Binder variants against an HTH iclR-type domain-containing protein

The target is an HTH iclR-type domain-containing protein with this sequence: MSEGRNVSPLTQQRAFQTIKVVARAMLAGEGALTYSELAKRLGMSKVNGQGLSSYLNLAATLCAEHDLPNVSVMVVSKDSLDRNQPMPSEGSFSDGFYAATGLTKADIPAEQDRVRSFDWRSVRSLNLE

The starting minibinder has this sequence: SEVDPEALKIGKKIVKKLADMGLKKKIKELAKELDKLKDDPGKAQQIFKKVIKKLLPDDKEIIKVLDNPDAIGDLLEGFLQAAKEFEEEEKKKQ

The predicted pose of the binder on its target:
């Protein structure tokens, strides 16, 4: 909810890059990413998932606004990925997340399928080549 | 990435308040526990929120940030940086 109030140019850039990173991962056939892997691909020197929530929340909002599958659901806790049941970290399903996306935790597996199967090459603004 | 300056300021405020209460070891223990949750930031945030609310129940400004899902992640990062700086300063005094 407060994302637009405090959205810096860096946050906007990294949110856009988050969408690109996930789209590229899907085109490469990857199933999901951990928070540490996302941070690494964003070029962050600290591999700490705490700094990613602003980028993921804005990415989710941008996806909703542009009728794209919500890429943020593909960034998951390592434990959930290890259990072969990839799921975003607990606490990701805030009221603000629901307001921005219309998604509850029960919706996540289906949304992950949408993200995996989506034709990301068709989104020219992502410039994925 | 750069730690948000306002989040660091509040993180330092939390560290100072805990230290003034004689809880220096708790700062270190909490930071260590949260650092283990690098790939589960939501769980780290839940633990941080619960512990800080228990220890600083009357600080309405800090609690407001803890209850803001768009701000708590930045605050936790600020706390971790502040706790690291605090530990470094304590080692210099020895």
């Amino acid at each position: 909810m407060s994302e637009g109030r405090n959205v810096s140019p860096l946050t906007q850039q990294r949110a856009f890059q988050t969408i690109k990173v996930v789209a590229r991962a899907m085109l490469a056939g990857e199933g999901a990413l951990t928070y540490s892997e996302l941070a690494k691909r964003l070029g962050m020197s600290k591999v700490n998932g705490q700094g990613l929530s602003s980028y993921l929340n804005l990415a989710a909002t941008l996806c909703a606004e542009h009728d794209l599958p919500n890429v943020s659901v593909m960034v998951v806790s390592k434990d959930s990925l290890d259990r072969n049941q990839p799921m975003p970290s607990e606490g990701s399903f805030s009221d603000g997340f629901y307001a921005a996306t219309g998604l509850t935790k029960a919706d996540i597996p289906a949304e992950q399928d949408r993200v995996r199967s989506f034709d990301w090459r068709s989104v020219r603004s992502l410039n994925l080549e | 990435s750069e730690v948000d300056p306002e989040a660091l300021k509040i993180g330092k405020k939390i560290v100072k308040k805990l230290a003034d209460m004689g809880l220096k070891k708790k700062i270190k223990e909490l930071a260590k526990e949260l650092d283990k949750l690098k790939d589960d930031p939501g769980k780290a945030q839940q633990i941080f929120k619960k512990v800080i609310k228990k220890l600083l129940p009357d600080d309405k400004e800090i609690i407001k940030v803890l209850d803001n899902p768009d701000a708590i992640g930045d605050l936790l990062e600020g706390f971790l940086q502040a706790a690291k700086e605090f530990e470094e300063e304590e080692k210099k005094k020895q």

All structures and shifts in binding described here are predicted by computation rather than measured.

1. Is changing the binder's aspartate 40 to serine likely to strengthen binding? No, it probably weakens it. Asp40 sits in a loop and hydrogen-bonds to target Ser89, near the like-charged target Asp79. Serine removes the binder's charge there, yet the binder can no longer be placed reliably, so the aspartate's bond may outweigh any repulsion. The starting design remains the template, the best design so far, on which each step builds.

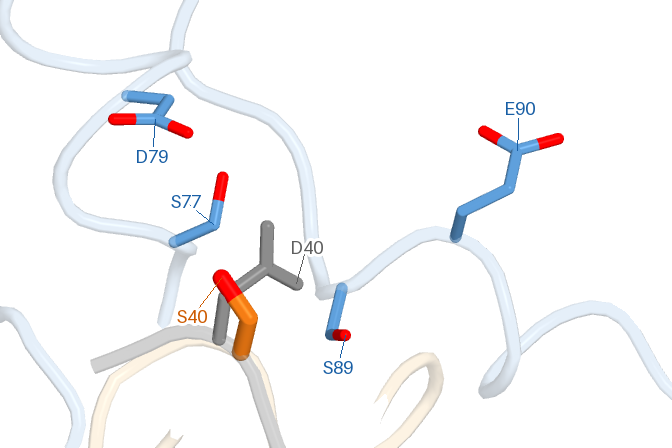
Aspartate 40 to serine, with the old side chain in gray, the new one in orange, and target Ser77, Asp79, Ser89 and Glu90 in blue. Throughout, dashed lines are the polar contacts of just the one model drawn; only those that persist from model to model count as bonds in the text.

2. What is the predicted effect of proline 41 to glycine on binding? Negative, and strongly so. Pro41, in the binder's third helix, rests against target Tyr35, Gly49, Gln50 and Ser89. With glycine, no convincing complex emerges, plausibly because both the ring's contact surface and its backbone rigidity are gone. The template keeps proline.

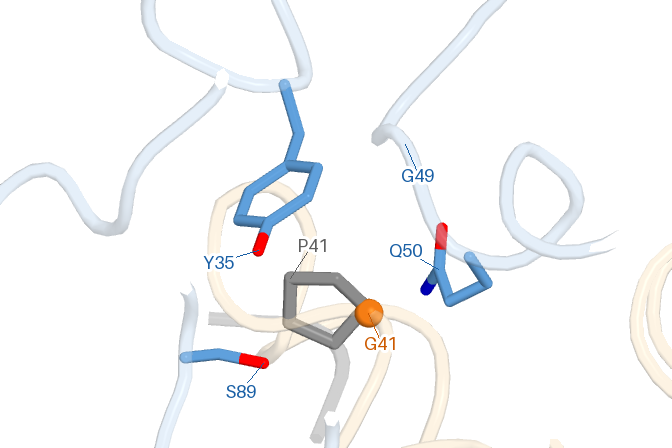
Proline 41 to glycine, beside target Tyr35, Gly49, Gln50 and Ser89.

3. Do aspartate 39 to tyrosine, proline 69 to histidine and glycine 73 to serine together hurt or help binding? They are predicted to hurt badly and are dropped. The binder's loop residue Asp39 hydrogen-bonds to target Tyr35, Ser36 and Lys78, mostly through their backbones. Its Pro69, in another loop, lies against target Ser94, and its Gly73, in the fifth helix, grazes target Gln50 and Ser53. The variant has no dependable placement, and no single change can be blamed.

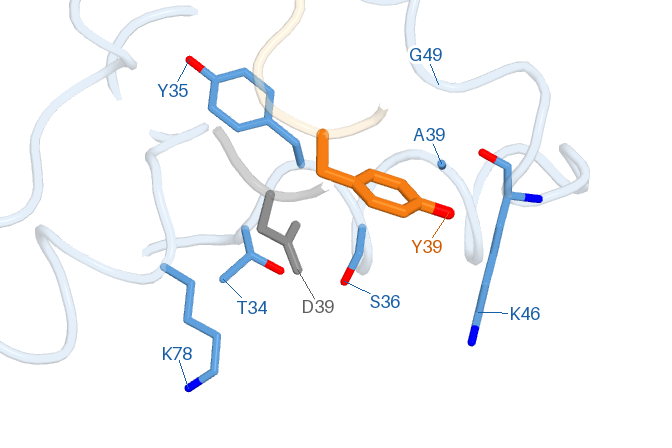
Aspartate 39 to tyrosine, near target Thr34, Tyr35, Ser36 and Lys78.

4. Suppose aspartate 39 to tyrosine, alanine 44 to serine and aspartate 74 to glutamine are present. Does this make a poorer binder? Yes, a far poorer one is predicted, so the template stands. The binder's helical Ala44 and Asp74 only brush target Gln50, with Asp74 also near target Ser54. After the changes, the binder's position is uncertain. Losing Asp39's hydrogen bonds is a suspect shared with step 3, though neither step isolates it.

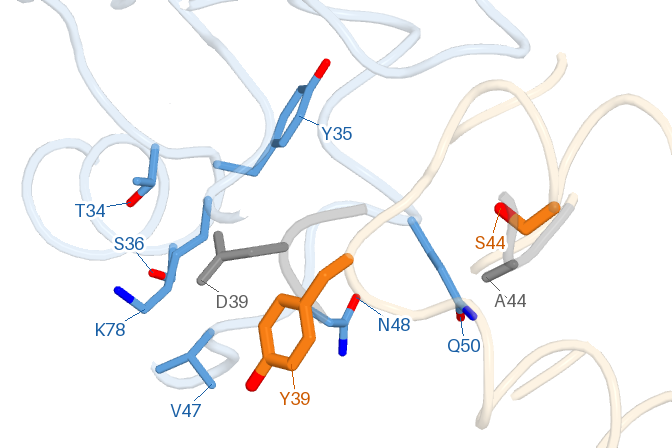
Aspartate 39 to tyrosine and alanine 44 to serine, near target Tyr35, Ser36, Gln50 and Lys78.

5. Briefly, what does leucine 23 to threonine do to binding? No real effect is predicted. Neither side chain at this loop position keeps contact with the target, which probably explains the indifference. Leu23 stays.

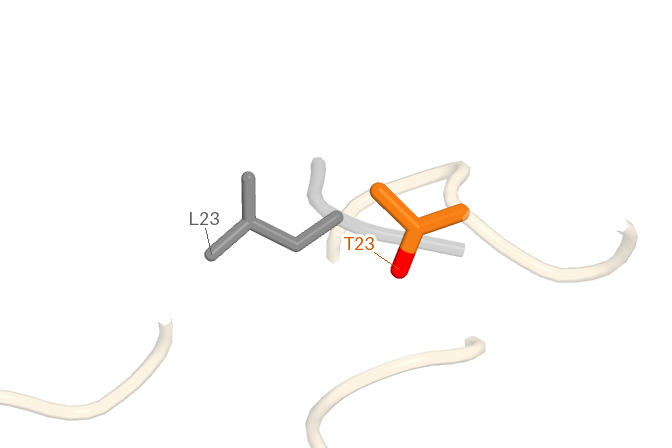
Leucine 23 to threonine, with no target residue close enough to draw.

6. Is alanine 44 to leucine likely to strengthen binding? No, it probably weakens it. Ala44, in the third helix, just reaches target Gln50, while the leucine variant finds no reliable fit. Light contact need not mean spare room, and the larger side chain may crowd the interface. Alanine is retained.

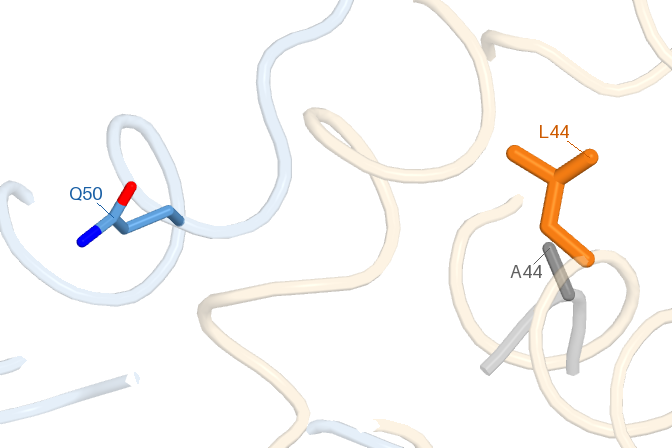
Alanine 44 to leucine, beside target Gln50.

7. What is the expected effect of aspartate 40 to proline on binding? Negative, by a wide margin. Proline cannot reproduce the aspartate's hydrogen bond to target Ser89, and the bound arrangement becomes doubtful. Its ring also restricts the loop, which may be why it fares worse than serine. Asp40 stays.

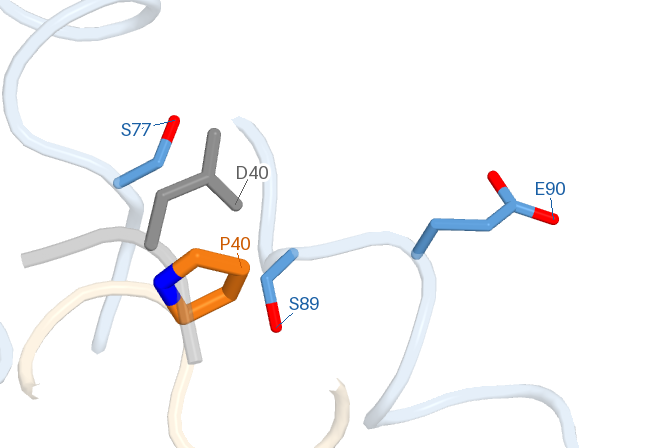
Aspartate 40 to proline, near target Ser77, Ser89 and Glu90.

8. Does pairing aspartate 74 to glutamate with leucine 76 to asparagine hurt or help binding? It is predicted to help. Both lie in the fifth helix. Where Asp74 only skims the target, the longer Glu74 meets target Gly51 and hydrogen-bonds to target Ser54. Asn76 trades leucine's packing against target Gln50 for a hydrogen bond. Elsewhere, binder Asp35 gains a bond to target Asn48. Better polar pairing may explain the gain, but neither change can claim it alone. Both enter the template.

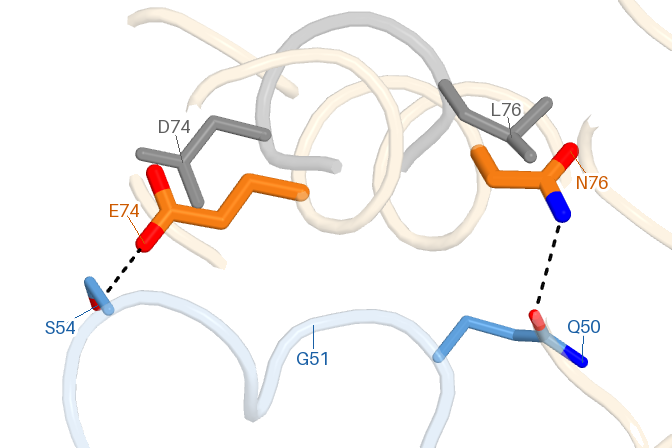
Aspartate 74 to glutamate and leucine 76 to asparagine, with target Gln50, Gly51 and Ser54.

9. Suppose the change is aspartate 70 to tyrosine. Is the binder poorer for it? No, it is predicted to be far better. Asp70, in a loop, hydrogen-bonds to target Asn57. Tyr70 instead nestles against target Arg5, Val7, Asn57, Leu58 and Thr61, hydrogen-bonding to Thr61 and, through its own backbone, to target Ser54. A broad ring with a polar tip seems to suit this partly hydrophobic patch. Tyr70 joins the template.

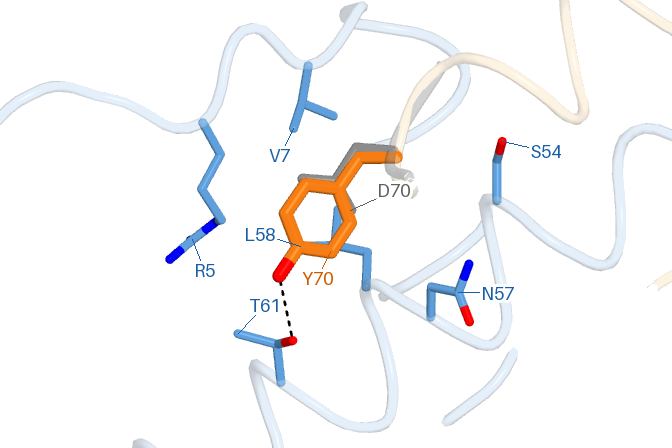
Aspartate 70 to tyrosine, with the old binder laid onto the new pose, among target Arg5, Val7, Ser54, Asn57, Leu58 and Thr61.

10. Briefly, how do proline 41 to serine and glutamine 45 to threonine affect binding? They are predicted to impair it severely. In the third helix, Pro41 presses on target Tyr35, whereas Ser41 makes only glancing contact there. Thr45 preserves Gln45's hydrogen bond to target Ser53, so suspicion falls on binder Ser41, although this pair cannot settle the matter. Neither is kept.

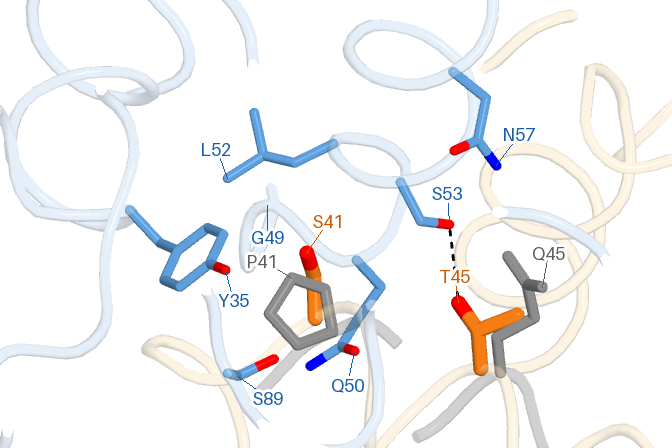
Proline 41 to serine and glutamine 45 to threonine, near target Tyr35, Gln50, Leu52 and Ser53.

11. Is proline 41 to serine alone likely to strengthen binding? No, it probably weakens it greatly. Firm contact with target Tyr35 again fades, and the hydrogen bonds that binder Asp39 gains to target Tyr35 and Ser36 do not make up for it. As with glycine, the proline's shape and stiffness appear to be what is missed. The template is unchanged.

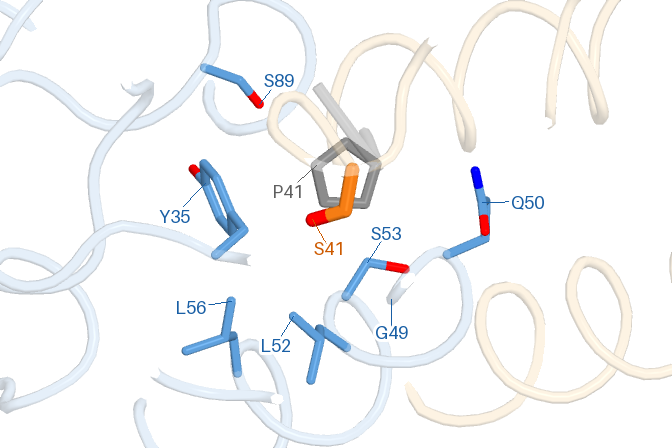
Proline 41 to serine, near target Tyr35, Gly49, Gln50 and Ser89.

12. What is the computed effect on binding of aspartate 40 to tyrosine with proline 69 to threonine? Negative, and heavily so. In the template, Asp40 hydrogen-bonds to target Ser89 and the backbone of target Gly91, while Pro69's backbone bonds to target Asn57. With both loops altered, no trustworthy complex is obtained. This agrees with the earlier replacements of Asp40, but Thr69 may contribute. Both changes are discarded.

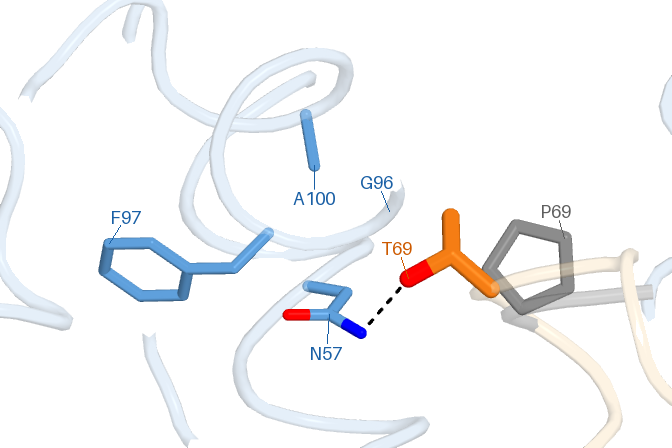
Proline 69 to threonine, near target Asn57, Gly96, Phe97 and Ala100.

13. Do glutamate 2 to aspartate and tyrosine 70 to arginine hurt or help binding? They are expected to hurt a great deal. The binder's loop residue Glu2 hydrogen-bonds to the backbone of target Ser45, Lys46 and Val47. The shorter Asp2 loses these bonds, though it gains a salt bridge to target Arg14. Arg70 gives up the tyrosine's patch and hardly reaches the target, and the binder shifts position. Either loss could matter, and the template keeps Glu2 and Tyr70.

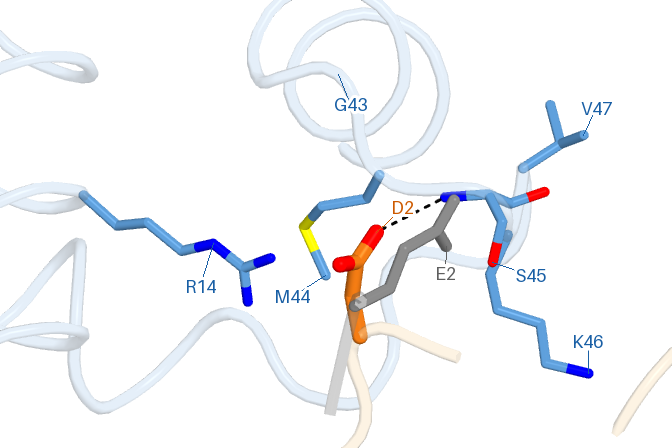
Glutamate 2 to aspartate, with target Arg14 and Gly43 through Val47.

14. Suppose isoleucine 63 to glutamine, asparagine 76 to leucine and glutamate 77 to asparagine are present. Does the binder become poorer? No, a better one is predicted. Position 63, in the fourth helix, has no lasting target contact either way. In the fifth helix, Leu76 touches target Gln50 more lightly than Asn76 does. Glu77 hydrogen-bonds along the target backbone from Asn48 to Gly51, whereas Asn77 keeps only the Gly51 bond and lies against target Val47 and Gly51. Binder Asp35 and Pro41 gain contacts with target Gln50, but the contacts do not clearly explain the improvement. All three changes enter the template.

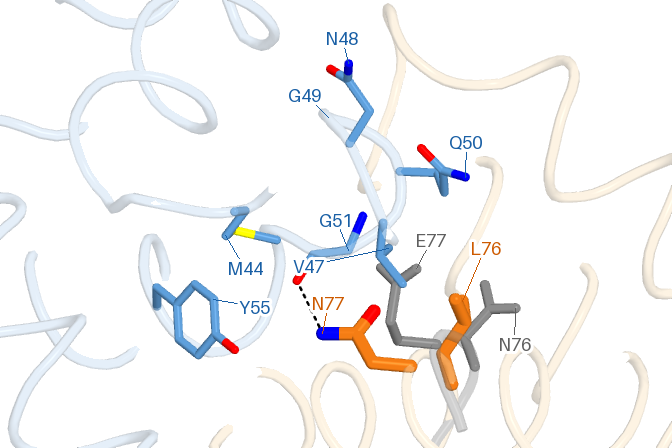
Glutamate 77 to asparagine and asparagine 76 to leucine, beside target Val47 through Gly51.

15. Briefly, what does glutamine 45 to valine mean for binding? Essentially no effect is expected. Gln45 both touches and hydrogen-bonds to target Ser53, while valine keeps only the packing, suggesting that this bond adds little. The template retains Gln45.

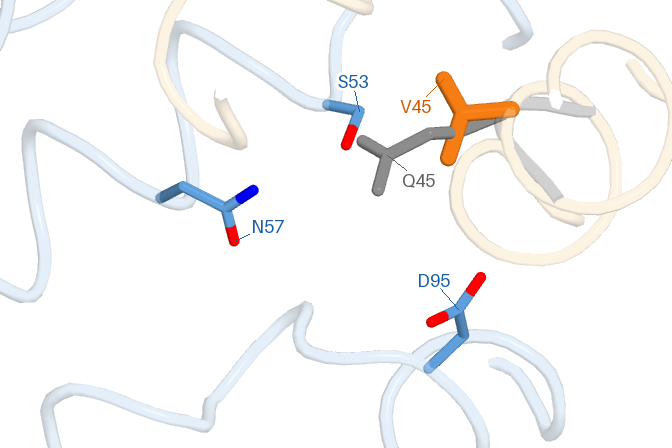
Glutamine 45 to valine, near target Ser53, Asn57 and Asp95.

16. Are lysine 38 to leucine and alanine 71 to tyrosine likely to strengthen binding? No, they probably weaken it. Both are loop positions. Lys38 leans on target Asn48, and Leu38 on target Gln50 instead. Tyr71 keeps alanine's backbone bond to target Ser54 and adds contact with target Ser8. Meanwhile, binder Glu2 loses hydrogen bonds to target Ser45 and Lys46, which may offset the added contacts. Neither change is carried forward.

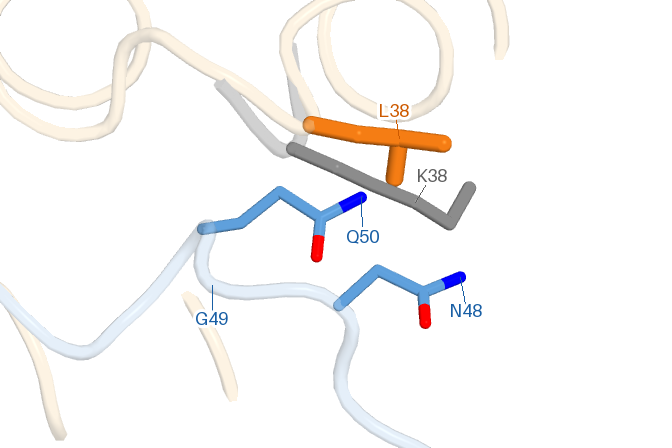
Lysine 38 to leucine, beside target Asn48, Gly49 and Gln50.

The best design overall is the template from step 14: SEVDPEALKIGKKIVKKLADMGLKKKIKELAKELDKLKDDPGKAQQIFKKVIKKLLPDDKEIQKVLDNPYAIGELLNGFLQAAKEFEEEEKKKQ

It differs from the start by Gln63, Tyr70, Glu74 and Asn77. Its interface is modelled with confidence, and it is predicted to bind far better than the starting design.

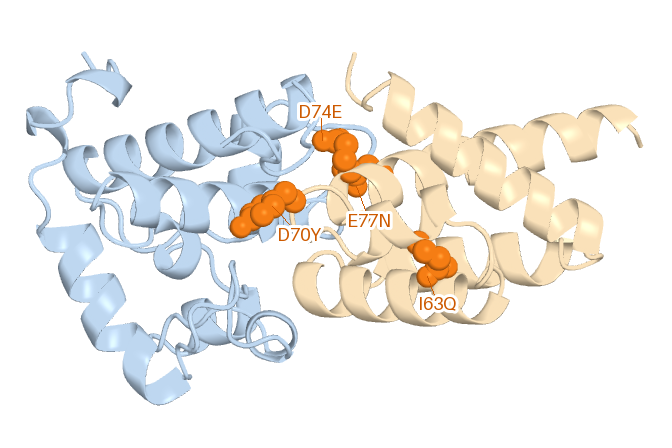
The whole final complex, with the target in pale blue, the binder in pale orange and side chains that differ from the start as orange spheres.

Against this target, the predictions favor tyrosine at binder position 70, covering the patch around target Val7, Leu58 and Thr61, and proline at 41, seated against target Tyr35. They also favor aspartate at 40, bonding to target Ser89. With less certainty, because the changes come in groups, they support aspartate at 39 beside target Lys78, the longer reach of glutamate at 2 and 74, and asparagine at 77 against target Val47 and Gly51. Binder position 23 tolerates threonine, and 45 tolerates valine. The predictions argue against glycine or serine at 41, replacing Asp40, a bulky side chain at 44 and, more tentatively, tyrosine at 39 or arginine at 70.